# Design review: a minibinder for a Spirochaetales DinB family protein

The target, a DinB family protein from Spirochaetales or possibly one domain of it: MISEPKVYEEQIESFFEMMERYAPVSGVVLNSDAWSLKEMVGHLIDSASNNHQRFIRLQTEKELRFPPYDAESWKTISHAQSCDYSCLITLWKSYNLYLLHIIKNADPKSLSNVWISEKGEKPLDSIIEDFFRHLEWHRELFLKRAAEIEAAGQPGNS

The starting binder, 64 residues long: QRRPLVLRGKVPPEDNSMVVDLFNRYQEARRRGSAADAARADSIEAFLRRFLTDEDFAALARMQ

Predicted starting complex, target first:
Amino acid sequence: MISEPKVYEEQIESFFEMMERYAPVSGVVLNSDAWSLKEMVGHLIDSASNNHQRFIRLQTEKELRFPPYDAESWKTISHAQSCDYSCLITLWKSYNLYLLHIIKNADPKSLSNVWISEKGEKPLDSIIEDFFRHLEWHRELFLKRAAEIEAAGQPGNS
Amino acid sequence: QRRPLVLRGKVPPEDNSMVVDLFNRYQEARRRGSAADAARADSIEAFLRRFLTDEDFAALARMQ
């Protein structure tokens, strides 16, 4: 059970506004090892889809065997870099608001049901906590990348 | 041979490549050494330490 769902809704809305602000540079690739802003949003969609499965399935199964995914391979296969940015951020926002709705209505008896992977066991309540930490992590990473991209576009000053 | 990267902090394993990228940018800013680069490196380090242990930092430094 989450204690402050309105705070998380505001964080999703605020992150969306940040994503909109940086639309003009969303496709910039700084180097071959650096994800663009589009690719970061694509990763957030991939993460949402995996958590969607975990959040639902863990309310129907006491023990869920579900594979983790590889973010690099999903980035390569999804081709978010060539997708329309407005489409990406709209899907991300809507999907994450829906995930928050699912979390708010989660059956409290399911919170101890466990996801089993090669990394061990993780209960649903921990997966929910990690969902919010993951949003915080990526909000900061997105902002740092956006600042680097803007700095790189100003010759002679960085 | 390189050991597999195992992070003990709060970063999901799916994000390991993003952690490595951000850590490399931190190290590059430290190497450049200007006041602006040092401030940027301090900001990156503060961010990473919210999610990584000291042991994680040591492991990432050894990957160089």
């Amino acid at each position: 059970m989450i204690s402050e769902p309105k705070v998380y809704e505001e964080q999703i809305e605020s992150f969306f506004e940040m994503m909109e602000r940086y639309a003009p540079v969303s496709g910039v690739v700084l180097n071959s090892d650096a994800w663009s802003l589009k690719e970061m949003v694509g990763h957030l969609i991939d993460s949402a889809s995996n958590n969607h499965q975990r959040f639902i399935r863990l309310q129907t199964e006491k023990e869920l065997r579900f594979p983790p995914y590889d973010a690099e391979s999903w980035k390569t296969i999804s081709h978010a870099q060539s997708c329309d940015y407005s489409c990406l951020i709209t899907l991300w926002k809507s999907y994450n608001l829906y995930l928050l709705h699912i979390i708010k209505n989660a059956d409290p008896k399911s919170l101890s049901n466990v996801w089993i992977s090669e990394k061990g066991e993780k209960p649903l309540d921990s997966i929910i906590e990690d969902f919010f930490r993951h949003l915080e992590w990526h909000r900061e990473l997105f902002l740092k990348r956006a600042a680097e991209i803007e700095a790189a576009g100003q010759p002679g000053n960085s | 041979q390189r050991r597999p990267l195992v992070l003990r902090g709060k970063v999901p394993p799916e994000d390991n490549s993003m952690v490595v990228d951000l850590f490399n940018r931190y190290q590059e800013a430290r190497r450049r050494g200007s006041a602006a680069d040092a401030a940027r490196a301090d900001s990156i380090e503060a961010f990473l330490r919210r999610f990584l242990t000291d042991e994680d930092f040591a492991a990432l430094a050894r990957m160089q």

The site on the target is largely helical. One stretch runs from Arg133 to Ala151 and places the hydrophobic Trp137 and Leu141 among histidines and charged side chains. Other helices supply His43 and Arg54, and loops add Trp35, Pro68 and Tyr69.

All structures and outcomes here come from computation, not from laboratory measurement. Each mutant is made from the best design so far, the incumbent, and compared with it. Swaps always refer to binder residues. The first incumbent is the starting binder, which cannot be placed reliably on the target.

## 1. Glu14Lys + Arg40Asn

Predicted affinity falls with Glu14Lys + Arg40Asn. One swap reverses a negative charge in the binder's first helix, and the other removes a positive charge from its second. Neither design has a dependable bound structure, so contacts cannot explain the decline or assign it to either swap.

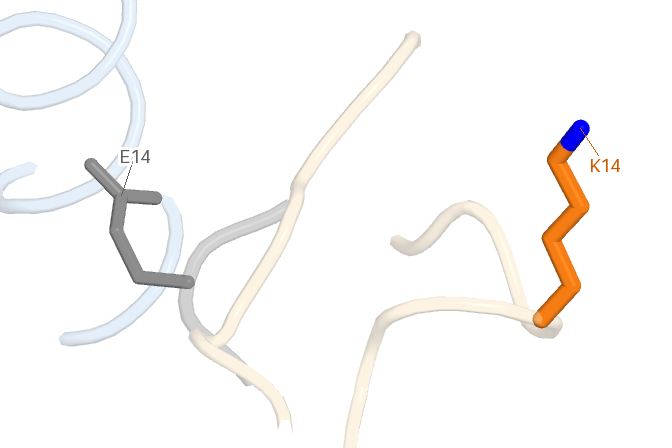
Glu14Lys, with the old binder laid onto the new pose, the old side chain gray and the new one orange; target residues, otherwise blue, are too distant to be drawn. The close-ups each come from a single predicted structure, whose polar contacts are dashed; the text goes by what most predictions agree on, which may be fewer bonds.

## 2. Glu14Lys + Arg50Ala

Glu14Lys + Arg50Ala is a poorer predicted binder than the incumbent. Here the charge reversal accompanies the trimming of a second-helix arginine to a methyl group, and the binder's placement remains uncertain. Suspicion falls on Lys14, which both mutants so far share, although neither tests it alone.

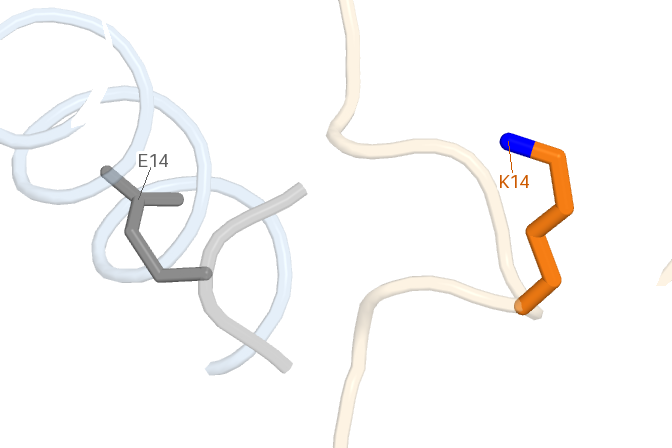
Glu14Lys, with the old binder overlaid on the new pose and no target residue near enough to show.

## 3. Met18Leu

Met18Leu leaves predicted affinity about where it was. A flexible hydrophobic side chain in the first helix gives way to a branched one of similar size. This conservative swap does not settle the binder on the target, and the incumbent stays.

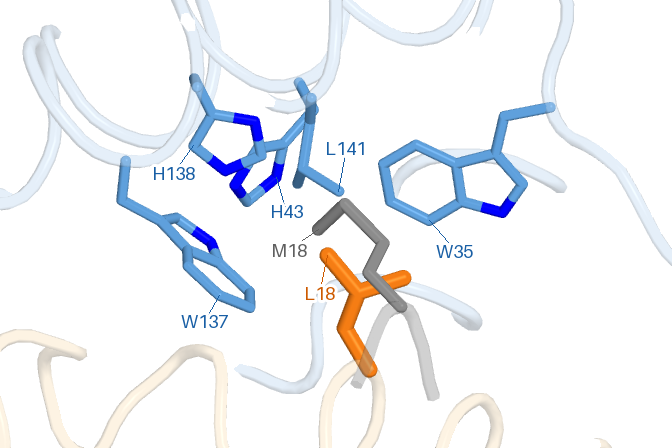
Met18Leu, shown with target residues Trp35, His43, Trp137, His138 and Leu141.

## 4. Pro13Lys + Glu14Lys

Together, Pro13Lys + Glu14Lys are expected to hurt binding. There are no trustworthy contacts to compare. The swaps put adjacent positive charges near the start of the first helix, where proline and acidic residues generally fit better, so the cost could lie partly within the binder. Once again, a losing mutant carries Lys14.

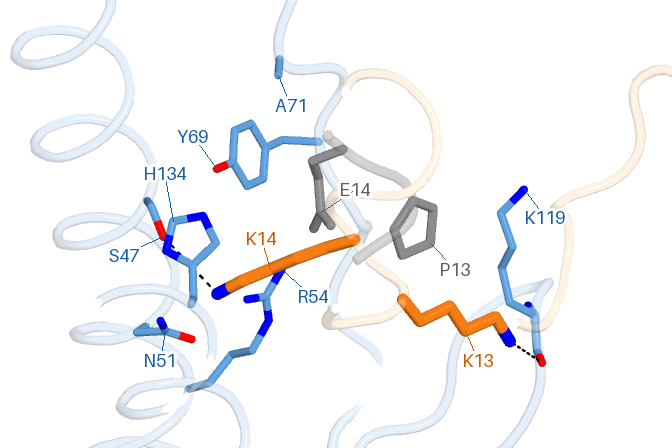
Pro13Lys + Glu14Lys, with target residues including Arg54, Tyr69, Lys119 and His134.

## 5. Leu22Val + Leu48Glu

The Leu22Val + Leu48Glu mutant comes out behind in the prediction. Each helix loses a leucine, the first to valine, a weaker helix former, and the second to a charged glutamate. Poorer hydrophobic packing is a plausible cause, but no reliable complex is available to confirm it.

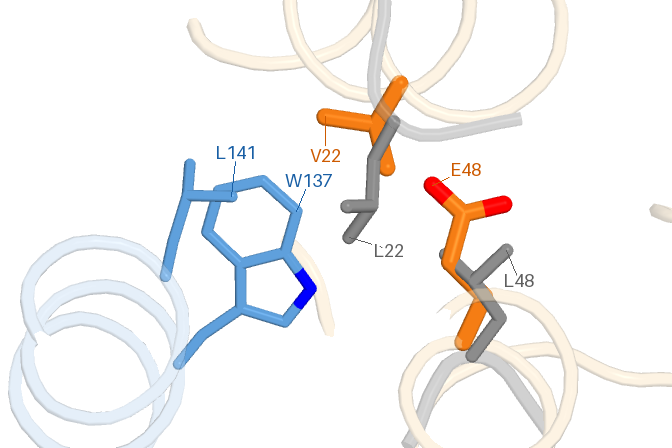
Leu22Val + Leu48Glu, shown with the target's Trp137 and Leu141.

## 6. Ala29His

Ala29His makes no appreciable difference to predicted binding. It adds a ring capable of hydrogen bonding late in the first helix, but with the binder's position unresolved, no partner for it can be identified. The swap is not kept.

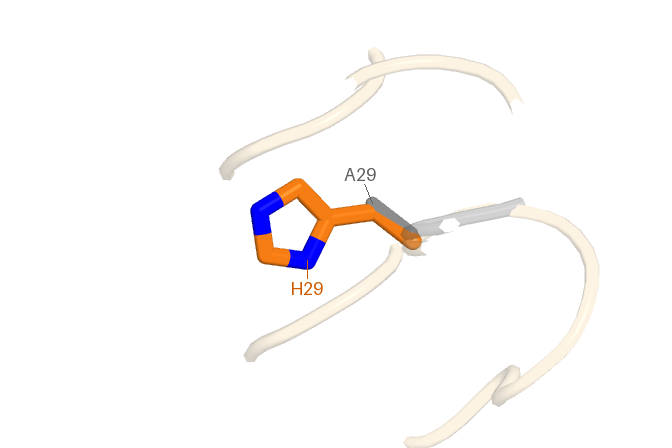
Ala29His, with the old binder superimposed on the new pose and no target residue within drawing range.

## 7. Met18Phe + Arg25Gln

Met18Phe + Arg25Gln is predicted to diminish binding. The first helix gains a bulky aromatic ring and loses a positive charge. Either change could be responsible, and the modelled placements are too uncertain to offer an explanation.

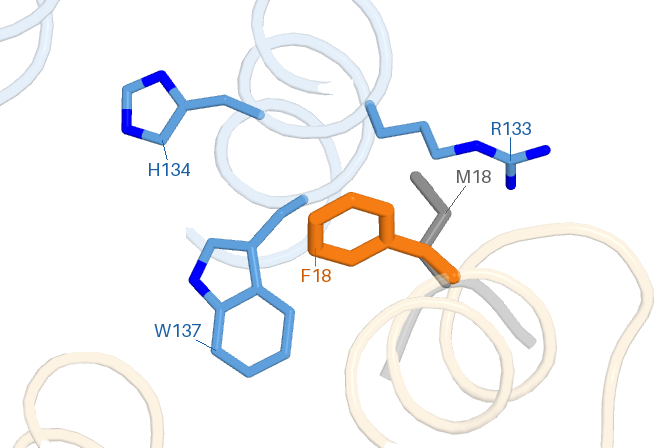
Met18Phe, with the old binder laid onto the new pose, beside target residues Arg133, His134 and Trp137.

## 8. Lys10Arg

Lys10Arg comes out roughly level with the incumbent in the prediction. Position 10 lies in the loop before the binder's first helix, and arginine changes the shape of its charged tip while keeping it positive. No definite binding mode emerges, and the starting design remains the incumbent.

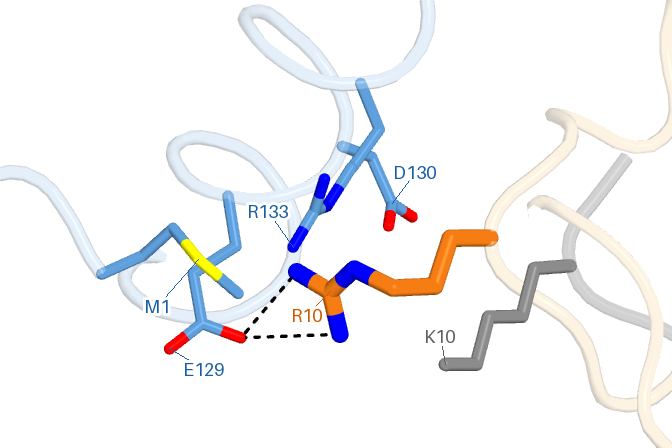
Lys10Arg, shown with target residues Met1, Glu129, Asp130 and Arg133.

## 9. Lys10Asp

With Lys10Asp, predicted affinity rises. For the first time the binder takes a well-defined position, in which Asp10 forms a salt bridge with the target's Arg133 and a hydrogen bond to its His134.

Charge is the likely reason. Lysine and arginine would both be repelled by the target's Arg133, which fits their similar showing, whereas a carboxylate complements it. This single swap is carried forward in the new incumbent.

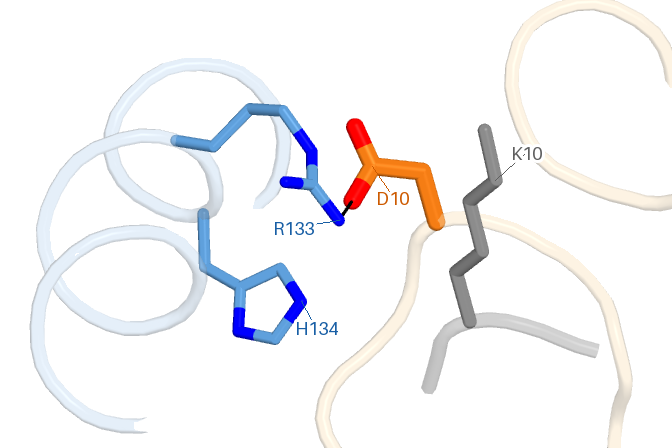
Lys10Asp, shown with the target's Arg133 and His134.

## 10. Glu14Arg

Predicted affinity falls sharply with Glu14Arg. In the incumbent, Glu14 rests against the target's Tyr69; with arginine there, the whole binder loses its defined placement.

This mutant isolates position 14 and agrees with the earlier Lys14 mutants. A positive charge appears unwelcome here, perhaps because the target already presents Arg54 in this region. Glu14 stays.

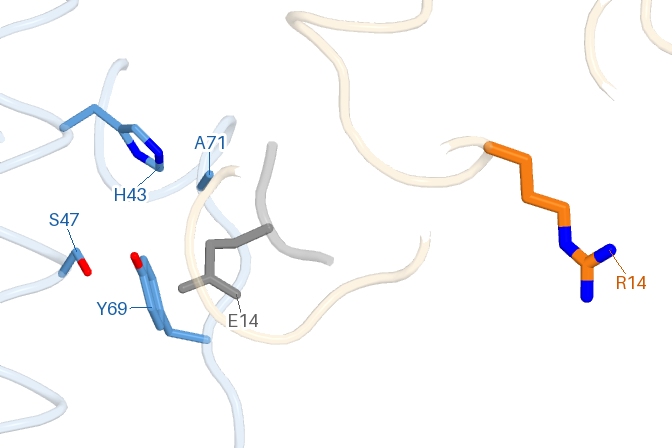
Glu14Arg, with the mutant laid onto the earlier design's pose, among target residues His43, Ser47, Tyr69 and Ala71.

## 11. Met18Leu + Ser43Asp

Met18Leu + Ser43Asp comes out ahead in the prediction. Met18 lies against the target's Trp35, His43 and Leu141, and Leu18 retains the contacts with Trp35 and Leu141. In the second helix, the hydrogen bond from Ser43 to the target's Lys144 becomes a salt bridge from Asp43. Elsewhere, binder Ser17 gains a hydrogen bond to target Glu72 and binder Arg25 meets target Glu148, while binder Phe51 leaves target Glu136.

The new charge pair is an attractive explanation. However, Met18Leu was neutral only in a binder with no settled position, so it may contribute here. Both swaps enter the incumbent.

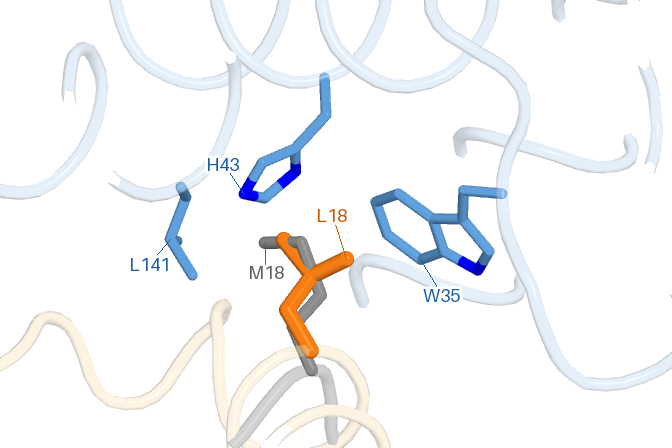
Met18Leu, shown with target residues Trp35, His43 and Leu141.

## 12. Leu22Ala + Ala29His

Leu22Ala + Ala29His is predicted to boost binding greatly. Leu22 sits against the target's Lys144, whereas the small Ala22 only grazes its Leu141 and Arg145. Ala29 has no consistent partner, but His29 lies against the target's Glu148 and hydrogen-bonds to it.

The far end of the interface changes too. Binder Glu14 gains a salt bridge with target Arg54 and contact with target Pro68. Binder Asp10 adds a backbone hydrogen bond to target His134 and escapes the like charge of target Asp130, though it gives up packing against Arg133. Binder Val11 loses contact with target Trp137.

A smaller residue at 22 may let the first helix seat better while His29 secures its end, but the two effects cannot be separated. Both swaps are carried forward.

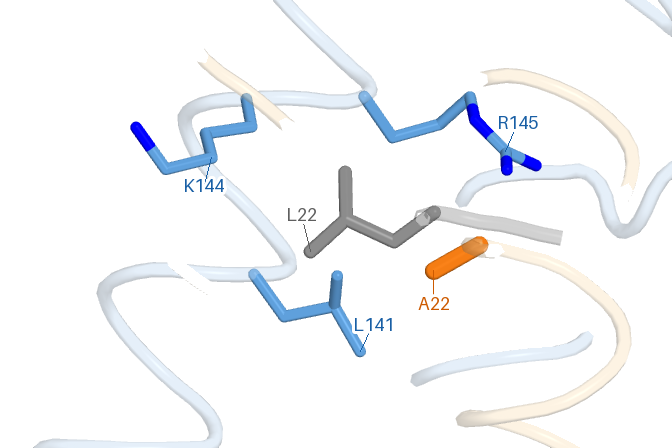
Leu22Ala, shown with the target's Leu141, Lys144 and Arg145.

## 13. Pro12Ile + Glu14Asp

Pro12Ile + Glu14Asp is a far poorer predicted binder. In the binder's loop, Pro12 leans on the target's His134, while Ile12 meets its Trp137 instead. Asp14 still touches target Tyr69, but lacks the glutamate's hydrogen bond to that residue's backbone and its contact with Pro68, and it pairs with target Lys119 in place of Arg54. Binder Asp10 also loses its backbone hydrogen bond to target His134.

New contacts, such as binder Leu48 against target Trp137, do not compensate. Position 14 may need glutamate's reach as well as its charge, although losing proline's rigidity could matter as much.

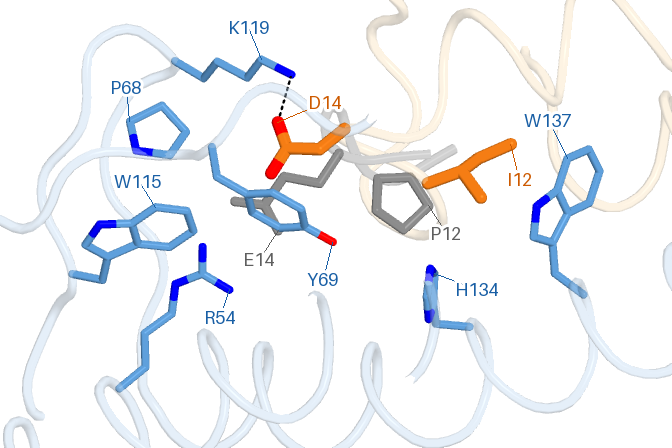
Pro12Ile + Glu14Asp, with target residues including Arg54, Tyr69, Lys119, His134 and Trp137.

## 14. Arg40Glu + Asp43Glu

Arg40Glu + Asp43Glu is expected to hurt binding badly. Arg40 lies along the target's Glu148, while Glu40 merely brushes its Lys144. Glu43 keeps the salt bridge that Asp43 makes to that lysine. In the first helix, Asp21 loses both its packing and its hydrogen bond with target Trp35, and Glu14 loses its hydrogen bond to the backbone of target Tyr69.

An acid near the target's Glu148, or a longer side chain at 43, may shift the binder. A salt bridge can evidently survive while the wider interface deteriorates.

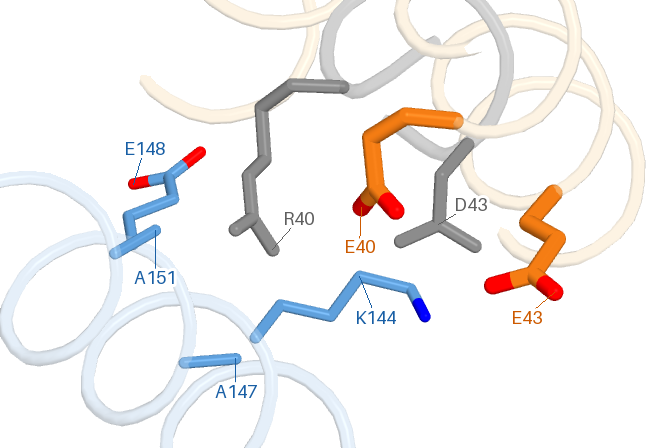
Arg40Glu + Asp43Glu, shown with target residues Lys144, Ala147, Glu148 and Ala151.

## 15. Arg40Lys + Phe47Glu

The prediction puts Arg40Lys + Phe47Glu far behind the incumbent. Before the swaps, Arg40 contacts the target's Glu148, and Phe47 nestles among its Trp137, Glu140, Leu141 and Lys144. Afterwards the binder cannot be placed with confidence.

Lysine preserves the charge at 40, which makes Phe47Glu the likelier cause, though it is not tested alone. It would put a carboxylate on a partly hydrophobic surface beside the target's Glu140.

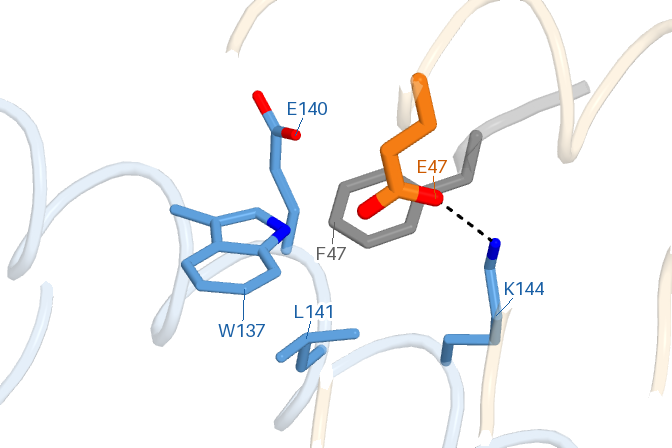
Phe47Glu, shown with the target's Trp137, Glu140, Leu141 and Lys144.

## 16. Glu14Ala + Arg25Asp

Glu14Ala + Arg25Asp brings a steep fall in predicted affinity, and no clear binding mode remains. Alanine removes the side chain that engages the target's Arg54, Pro68 and Tyr69. The incumbent's Arg25 stretches across target Leu30, Arg145 and Glu148, forming a salt bridge with the last.

Aspartate would relieve the repulsion from target Arg145, but it is much shorter and shares the charge of Glu148. Either swap could account for the loss.

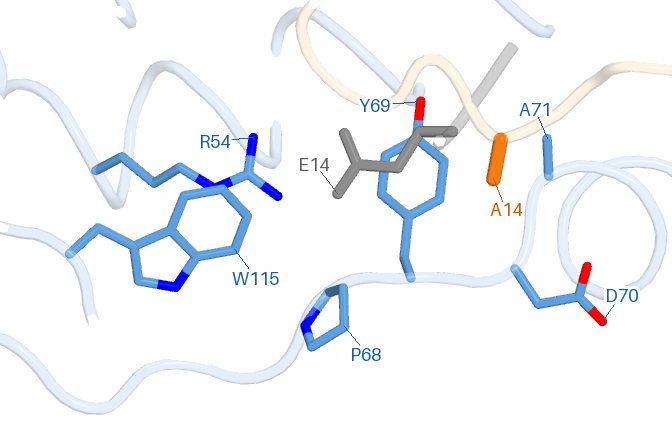
Glu14Ala, with target residues including Arg54, Pro68, Tyr69 and Trp115.

## 17. Asp43Lys + Arg50His

Asp43Lys + Arg50His is predicted to diminish binding severely. The incumbent's second helix pairs Asp43 with target Lys144 and Arg50 with target Glu140, whereas the mutant finds no dependable position. Lys43 would face a like charge, and the shorter, mostly neutral His50 would be a weak substitute in a salt bridge. Both may contribute, and neither is kept.

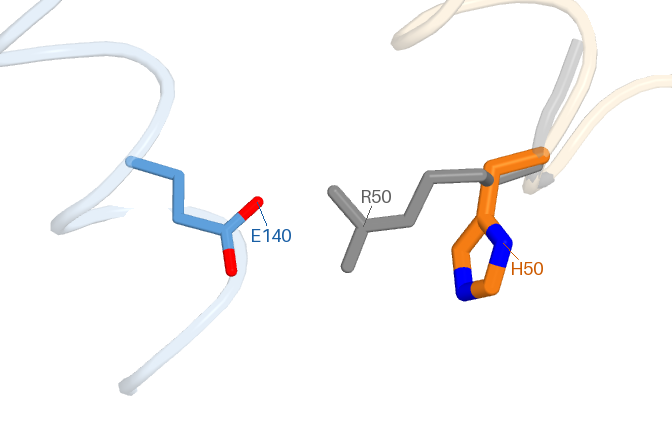
Arg50His, with the mutant laid onto the earlier design's pose, beside the target's Glu140.

## The final design and what the target wants

The best design overall is mutant 12, which carries Lys10Asp + Met18Leu + Leu22Ala + Ala29His + Ser43Asp. It is a far better predicted binder than the start, with a confidently modelled interface.

Its sequence: QRRPLVLRGDVPPEDNSLVVDAFNRYQEHRRRGSAADAARADDIEAFLRRFLTDEDFAALARMQ

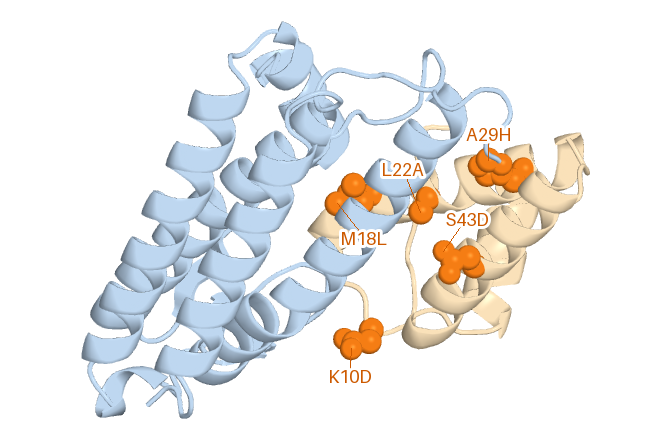
The whole final complex, with the target pale blue, the binder pale orange and side chains that differ from the start as orange spheres.

The predictions favor a hydrophobic centre on the binder. Leu18 contacts the target's Trp35, Met40, His43, Trp137 and Leu141, while Phe47, Phe51 and Val19 also gather around target Trp137. Nearby, binder Asp15 hydrogen-bonds to target His43 and His138, and binder Asp21 engages target Trp35 and Arg145. Positions 15, 19, 21 and 51 are never varied, so their value is inferred from the structure alone.

Around that centre, the predictions favor matched charges. The clearest evidence, from single swaps, supports aspartate at binder position 10, facing target Arg133 and His134, and glutamate at 14, facing target Arg54 and Tyr69. Paired swaps suggest aspartate at 43 for target Lys144, arginines at 25 and 40 for target Glu148, and arginine at 50 for target Glu140. A small alanine at 22 is favored together with histidine at 29.

The changes to avoid, on these predictions, are positive charge at binder positions 10 and 14 and, less certainly, a shorter side chain at 14, lysine at 43, acids at 25, 40 or 47, and loss of Pro12. Swaps that look neutral before a binder has a settled position deserve another try afterwards, since Leu18 and His29 both end up in the modelled interface.